# Nanobody substitutions against a rhodanese-like domain

The target is a rhodanese-like domain-containing protein from Bacteroidota.

Target sequence: MIKTMLILLGVITTMYLGYLAYRFVNLDSALATKIAKGGIILDVRTVKEYNTGHIKGSINISMGTIRDRYIELDPEKTYITTCSHGLRSVKVQKILKELGFKHVYNGGAWVDLEKIVNQQDNSK

Starting nanobody, numbered sequentially along the chain: DVQLVESGGGLVQPGGSLRLSCAASGRPFSDYDAGWFRQAPGKEREFIGVINWDGSRTYYAVSEKGRFTISRDNSKNTLYLQMNSLRPEDTAVYYCAASWRRRYYDTEPPQQYWGQGTLVTVSS

Co-folded model of the target and the binder:
Amino acid sequence: MIKTMLILLGVITTMYLGYLAYRFVNLDSALATKIAKGGIILDVRTVKEYNTGHIKGSINISMGTIRDRYIELDPEKTYITTCSHGLRSVKVQKILKELGFKHVYNGGAWVDLEKIVNQQDNSK
Amino acid sequence: DVQLVESGGGLVQPGGSLRLSCAASGRPFSDYDAGWFRQAPGKEREFIGVINWDGSRTYYAVSEKGRFTISRDNSKNTLYLQMNSLRPEDTAVYYCAASWRRRYYDTEPPQQYWGQGTLVTVSS
């Protein structure tokens, strides 16, 4: 029983560490620079989630509709995907790249990305 | 390259109906996802809806749900927009757009093609 409990804990811990590593490895760098150069923040959460709070100036196209709505996007522009936890944003980044978009970056969780945007605030 | 030409615009009374057509030439229209957009004077271009290459899926902007129907006839290389219950707020230039990307091994961004637009005026 103790040996079985230790094995289960080890599996859970390993899965959690794998989850954290996946998020970290897939987060793109230089997000502040990309935003400052006109990168468009693309929030891939549902409309309901977006309406509860989002980054000012972002656009919303949910992950579930991106394969239908990508025509709304200009493929020459730069997009920074974001969502609640940084998982859907990675998937949408991959989807848009498969559709031929070259300038798509994973911005991770929107609350973390918002801190970067606020540091870019033009008042200081 | 594909060339798109809209037609069917004109003056219509509130509550009326109008059917817009978009004729495609050049490449087979069945290679393209296609959609409708509109732009009212002094406003940004607004997404109306999209239909995929074989017509099996449609997606509409929430604001247009129920009044507009997108269809396509690939044998005639034509995209349609049926507009019902028209209101003065629907007054705009209406554009069709098509999005083509090469298959899996194409490294270029999706090529988007736009028509010249057709004016729809809904008199108040």
């Amino acid at each position: 029983m103790i040996k079985t409990m230790l094995i289960l804990l080890g599996v859970i811990t390993t899965m959690y560490l794998g989850y954290l590593a996946y998020r970290f490895v897939n987060l793109d760098s230089a997000l502040a620079t990309k935003i400052a150069k006109g990168g468009i923040i693309l929030d891939v959460r549902t409309v309901k989630e977006y309406n509860t709070g989002h980054i000012k100036g972002s656009i919303n196209i949910s992950m579930g509709t991106i394969r239908d709505r990508y025509i709304e996007l200009d493929p020459e522009k730069t997009y920074i995907t974001t969502c609640s936890h940084g998982l859907r944003s990675v998937k949408v980044q991959k989807i848009l790249k498969e559709l031929g978009f070259k300038h798509v970056y994973n911005g991770g969780a929107w609350v973390d990305l918002e801190k970067i945007v606020n540091q870019q605030d033009n008042s200081k | 390259d594909v060339q798109l030409v809209e037609s069917g615009g004109g003056l219509v009374q509130p509550g009326g109906s109008l059917r817009l057509s978009c004729a495609a030439s050049g490449r087979p229209f069945s290679d393209y996802d296609a959609g409708w957009f509109r732009q009212a004077p002094g406003k940004e271009r607004e997404f109306i809806g999209v239909i995929n290459w074989d017509g099996s899926r449609t997606y509409y902007a929430v604001s247009e749900k129920g009044r507009f129907t997108i269809s396509r006839d690939n044998s005639k290389n034509t995209l349609y927009l049926q507009m019902n219950s028209l209101r003065p707020e629907d007054t705009a230039v209406y554009y069709c757009a098509a999005s083509w990307r090469r298959r899996y091994y194409d490294t270029e961004p999706p090529q988007q093609y736009w028509g010249q637009g057709t004016l729809v005026t809904v008199s108040s």

Nothing here is measured: every structure and outcome is a computed prediction.

## 1. W100R and R102Y

Change: W100R with R102Y. Predicted effect on the binder's hold on the target: much looser than in the starting design. Neither CDR3 residue has a consistent target partner beforehand, so contacts do not explain the loss. The mutant cannot be placed reliably on the target, and the starting design remains the running best.

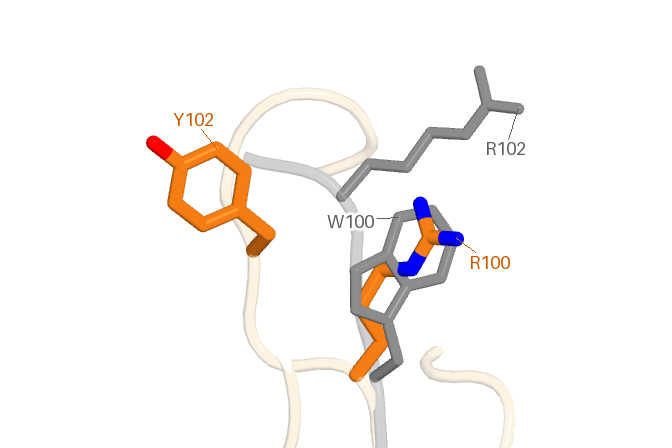
W100R and R102Y overlaid on the earlier pose, with old side chains gray and new ones orange; target residues, blue in close-ups, are too distant to appear here. These views use one predicted model apiece and draw its polar contacts as dashes; a bond that most other predictions lack is treated as absent in the text.

## 2. A34M, Y59L and P109W

Computed for A34M, Y59L and P109W: far weaker binding. In the running best, binder Tyr59 in CDR2 lies against target Thr65, Asp68 and Arg69 and hydrogen-bonds to the last. Binder Ala34 grazes target Ile71, and binder Pro109 meets target Lys102. Leucine lacks tyrosine's ring and hydroxyl, while the other substitutions add bulk. Any could be responsible, as the mutant has no dependable pose.

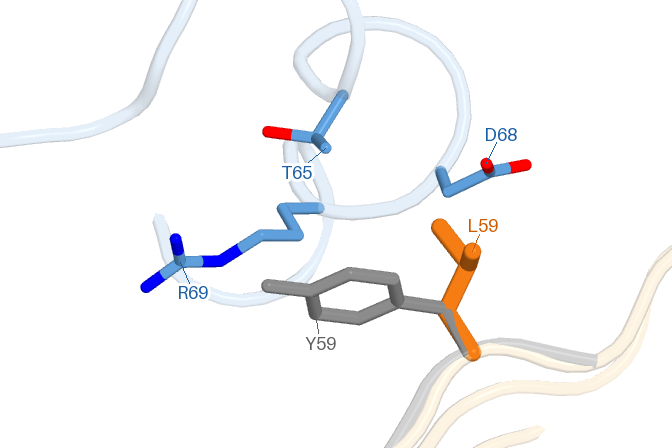
Y59L overlaid on the earlier pose, beside target Thr65, Asp68 and Arg69.

## 3. D33M and R101Y

The mutant with D33M and R101Y behaves in the model as a compromised binder. Binder Asp33 in CDR1 hydrogen-bonds to target Tyr70, while binder Arg101 rests on target Leu99. Methionine is a poor replacement for a carboxylate as a hydrogen-bond acceptor, which may contribute, although the new contacts are uncertain.

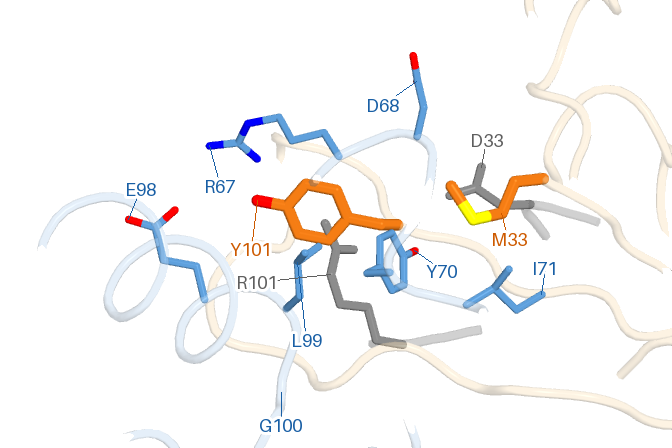
D33M and R101Y among target residues including Tyr70, Ile71 and Leu99.

## 4. A97L and S99R

In the mutant with A97L and S99R, the binder's predicted hold is much weaker. At the start of CDR3, binder Ala97 brushes target Ile71, and binder Ser99 sits against target Tyr70 and Ile71. Larger side chains plausibly crowd this patch, but no reliable placement emerges to confirm it.

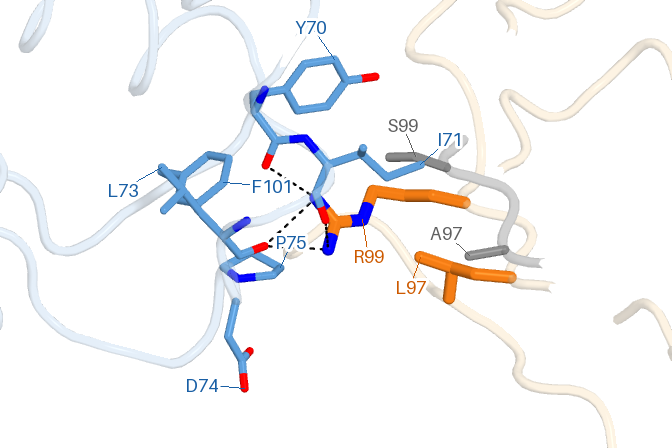
A97L and S99R near target Tyr70, Ile71 and Leu73.

## 5. V50I, R101T and T107I

Incorporating V50I, R101T and T107I is expected to reduce affinity sharply. Binder Val50 in CDR2 touches target Asp68 and Ile71, binder Arg101 touches target Leu99, and binder Thr107 has no regular partner. Isoleucine may overfill a snug site, or threonine may fall short of target Leu99. With the mutant's position unresolved, both remain guesses.

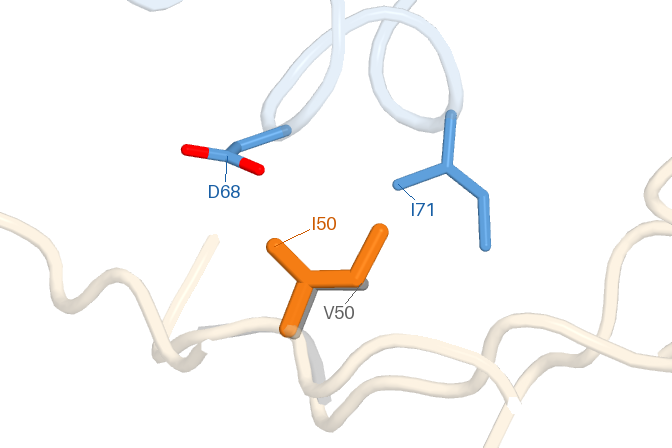
V50I beside target Asp68 and Ile71.

## 6. R102Y and Q112Y

Change: R102Y with Q112Y. Predicted effect on the binder's hold: tighter. Binder Gln112 in CDR3 hydrogen-bonds to the backbone of target Ile71 and Leu73 and touches target Pro75. Its replacement bonds to the backbone of target Tyr70 and Leu73 and lies against target Ile71 and Pro75. A ring tipped with a hydroxyl seems to suit this mix of nonpolar side chains and accessible backbone. Binder position 102 has no lasting contact before or after, though its contribution cannot be separated.

Elsewhere, binder Tyr59 and Arg103 gain hydrogen bonds to target Asp68 and the target Leu99 backbone, respectively, while binder Phe37 loses its packing. Both substitutions enter the running best.

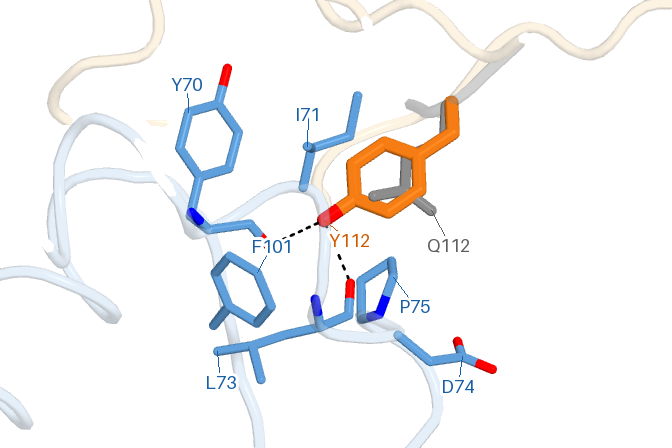
Q112Y with target Tyr70, Ile71, Leu73 and Pro75.

## 7. P110F and Y112W

Computed for P110F and Y112W: much weaker binding. Binder Pro110 in CDR3 nestles against target Pro75, Gly100 and Phe101. Replacing it frees the loop's backbone, and tryptophan lacks the hydroxyl of binder Tyr112. Two enlarged side chains may also compete for room, though the model settles on no clear arrangement.

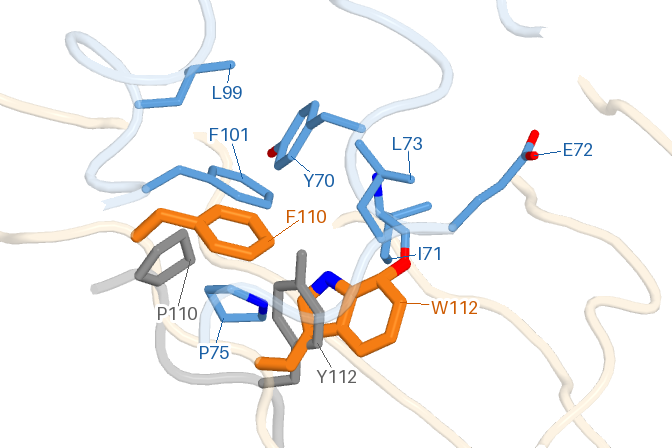
P110F and Y112W near target Tyr70, Pro75 and Phe101.

## 8. V50A and R57Q

The mutant with V50A and R57Q is modelled as a severely compromised binder. In the running best, binder Val50 contacts target Arg69 and Ile71, and binder Arg57 forms a salt bridge with target Asp68. Alanine offers less nonpolar surface and glutamine has no charge, so CDR2 probably loses support at both sites. The resulting pose is uncertain.

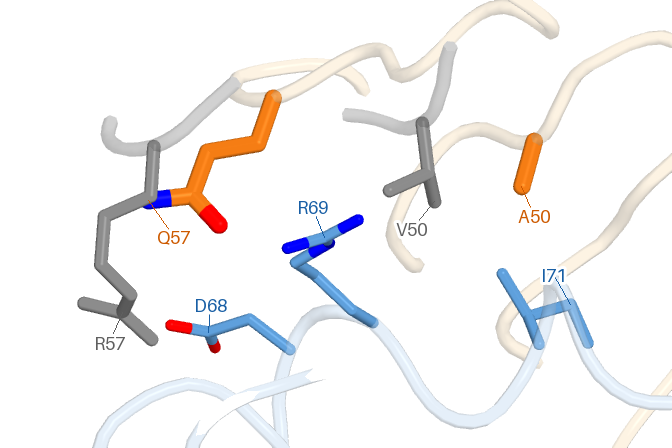
V50A and R57Q with target Asp68, Arg69 and Ile71.

## 9. P110F and Y112M

With P110F and Y112M, the binder's computed hold is weaker. Binder Phe110 keeps proline's partners, reaches target Tyr70 and adds a main-chain hydrogen bond to target Gly100. Binder Met112, however, only touches target Ile71, giving up tyrosine's bonds to the backbone. CDR3 also loses contacts with target Glu98 and Lys102. The losses apparently outweigh the gains.

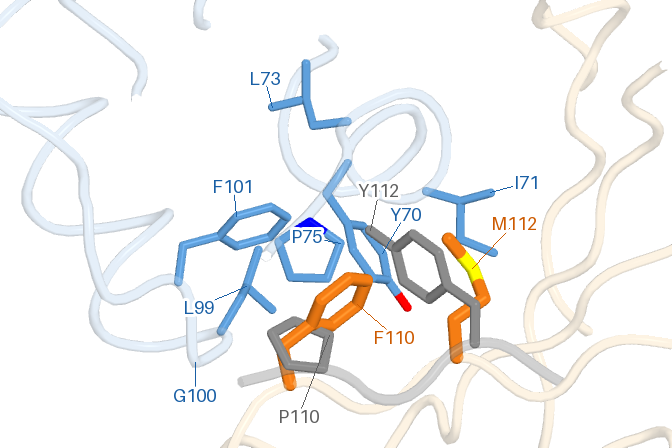
P110F and Y112M with target Tyr70, Ile71, Pro75 and Gly100.

## 10. R101P and P110T

Incorporating R101P and P110T is predicted to reduce affinity greatly. Binder Arg101 has no persistent contact in the running best, whereas binder Pro110 meets the target around Pro75. Adding one proline and removing another could reshape CDR3, but the mutant yields no trustworthy complex to inspect.

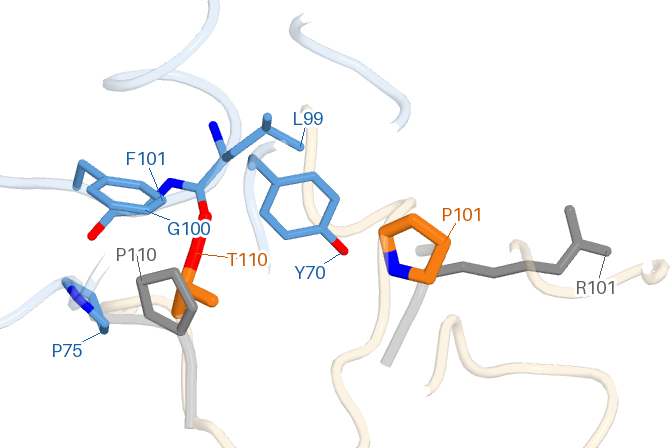
R101P and P110T near target Pro75, Leu99, Gly100 and Phe101.

## 11. G35V, Y105N and Y112W

Change: G35V, Y105N and Y112W. Predicted effect on the binder's hold: far looser. Binder Gly35 skims target Ile71, so valine may not fit. Binder Tyr105 bonds to target Glu98 through main-chain atoms, which asparagine could in principle preserve. Tryptophan again removes the hydroxyl of binder Tyr112, but is not tested alone, and the mutant's contacts cannot be assigned.

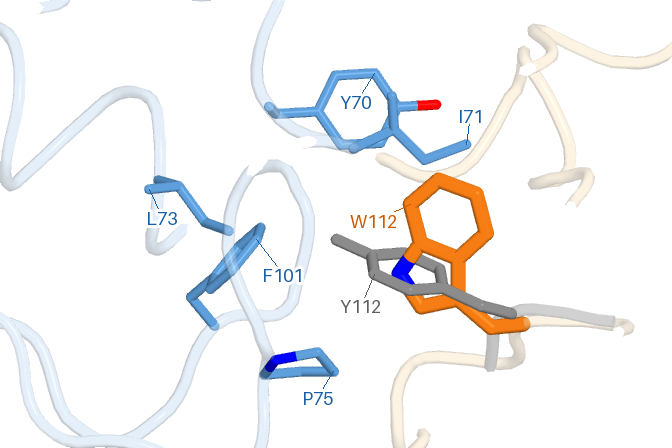
Y112W overlaid on the earlier pose, beside target Tyr70, Ile71, Leu73 and Pro75.

## 12. R57K and T107D

Computed for R57K and T107D: weaker binding. Binder Lys57 retains the salt bridge to target Asp68, and the backbone of binder Asp107 retains the hydrogen bond to target Lys102. Only the contact of binder Pro109 with that lysine disappears, so the contacts explain little of the decline.

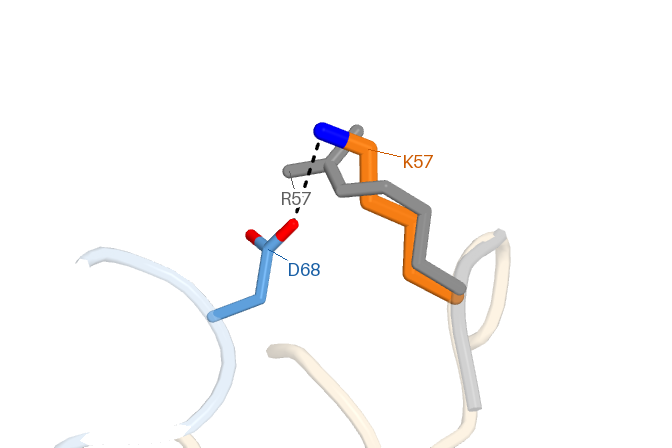
R57K beside target Asp68.

## 13. D33N, T107D and Y112R

The mutant with D33N, T107D and Y112R behaves in the prediction as an improved binder. The pose shifts. In place of tyrosine's contacts, binder Arg112 lies along target Ile71, bonds to its backbone and forms a salt bridge with target Asp74. Arginine's reach and hydrogen-bond donors plausibly suit this stretch.

Binder Asn33 trades the bond to target Tyr70 for one to the target Arg67 backbone and touches target Asp68, while binder Asp107 loses the bond to target Lys102. Binder Phe37 regains target Ile71, and the backbone of binder Trp100 bonds to target Tyr70. No substitution can take sole credit, and all three join the running best.

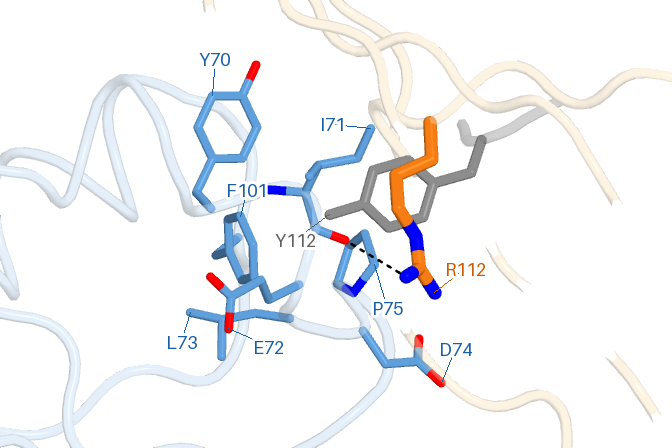
Y112R with target Ile71, Leu73, Asp74 and Pro75.

## 14. Y59L, S99N and R103H

In the mutant with Y59L, S99N and R103H, the modelled hold is far weaker. Leucine cannot reproduce the hydrogen bond from binder Tyr59 to target Asp68. Asparagine may crowd the place where binder Ser99 meets target Tyr70 and Ile71, and histidine may not reach the target Glu98 backbone as binder Arg103 does. Without a credible pose, the cause stays open.

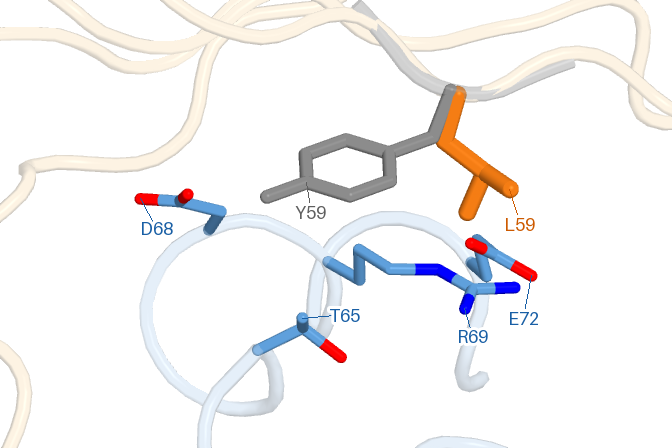
Y59L overlaid on the earlier pose, beside target Thr65, Asp68, Arg69 and Glu72.

## 15. N33D and W100R

Incorporating N33D and W100R is expected to boost affinity. The pose shifts again. Binder Asp33 leaves target Arg67 and Asp68, recovers the hydrogen bond to target Tyr70, and rests against that residue and target Ile71. Binder Arg100 only grazes target Tyr70, losing the bond made by tryptophan's backbone. Binder Tyr102 and Pro110 gain contact with target Glu98 and Leu99, respectively, while binder Tyr59 loses its hydrogen bond.

Both substitutions are carried forward. W100R and R102Y, so unfavorable together in the first mutant, now coexist, suggesting that their effect depends on the surrounding sequence.

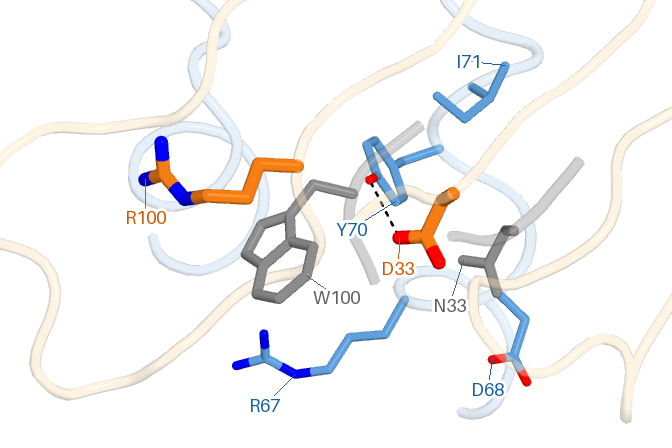
N33D and W100R with target Arg67, Asp68, Tyr70 and Ile71.

## 16. Y59F, S99D and P110S

Change: Y59F, S99D and P110S. Predicted effect on the binder's hold: much looser. Binder Phe59 keeps target Arg69 but loses target Asp68, and binder Ser110 scarcely reaches target Leu99. Binder Asp99 touches target Ile71 as well as Tyr70, but a charge against those side chains may be costly to strip of water. The running best stands.

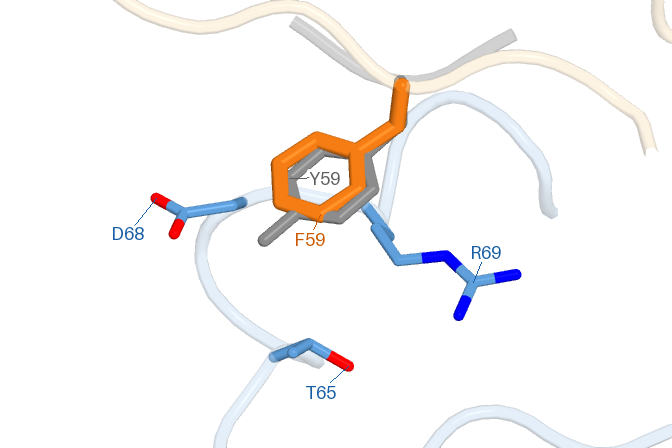
Y59F with target Thr65, Asp68 and Arg69.

## The best design and what the target favors

The best design is mutant 15, predicted to bind far better than the start, from which it differs by W100R, R102Y, T107D and Q112R.

Its sequence: DVQLVESGGGLVQPGGSLRLSCAASGRPFSDYDAGWFRQAPGKEREFIGVINWDGSRTYYAVSEKGRFTISRDNSKNTLYLQMNSLRPEDTAVYYCAASRRYRYYDDEPPQRYWGQGTLVTVSS

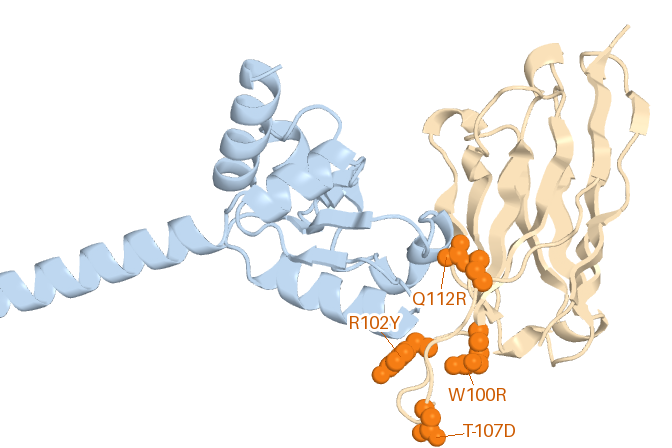
The final complex, with the target pale blue, the binder pale orange and side chains that differ from the start as orange spheres.

The predictions favor a binder that surrounds the target's helical stretch from Asp68 to Glu72. Binder Asp33 supplies a hydrogen-bond partner for target Tyr70. Nonpolar binder residues Phe37 and Val50 cover target Ile71, and binder Phe47 lies against target Glu72. Binder Arg57 pairs its positive charge with target Asp68, while binder Tyr59 spans target Asp68 and Arg69.

In CDR3, the favored designs have a long hydrogen-bond donor at position 112, arginine or tyrosine, reaching the target backbone between Tyr70 and Leu73. They keep a small serine at 99 and a proline at 110. In the best design, that proline and binder Tyr102 cover target Leu99 and Glu98.

The predictions disfavor added bulk at the small binder positions facing target Ile71, replacement of binder Arg57, Tyr59 or Pro110, and tryptophan or methionine at binder position 112. Every mutant combines substitutions, so each of these preferences is an inference.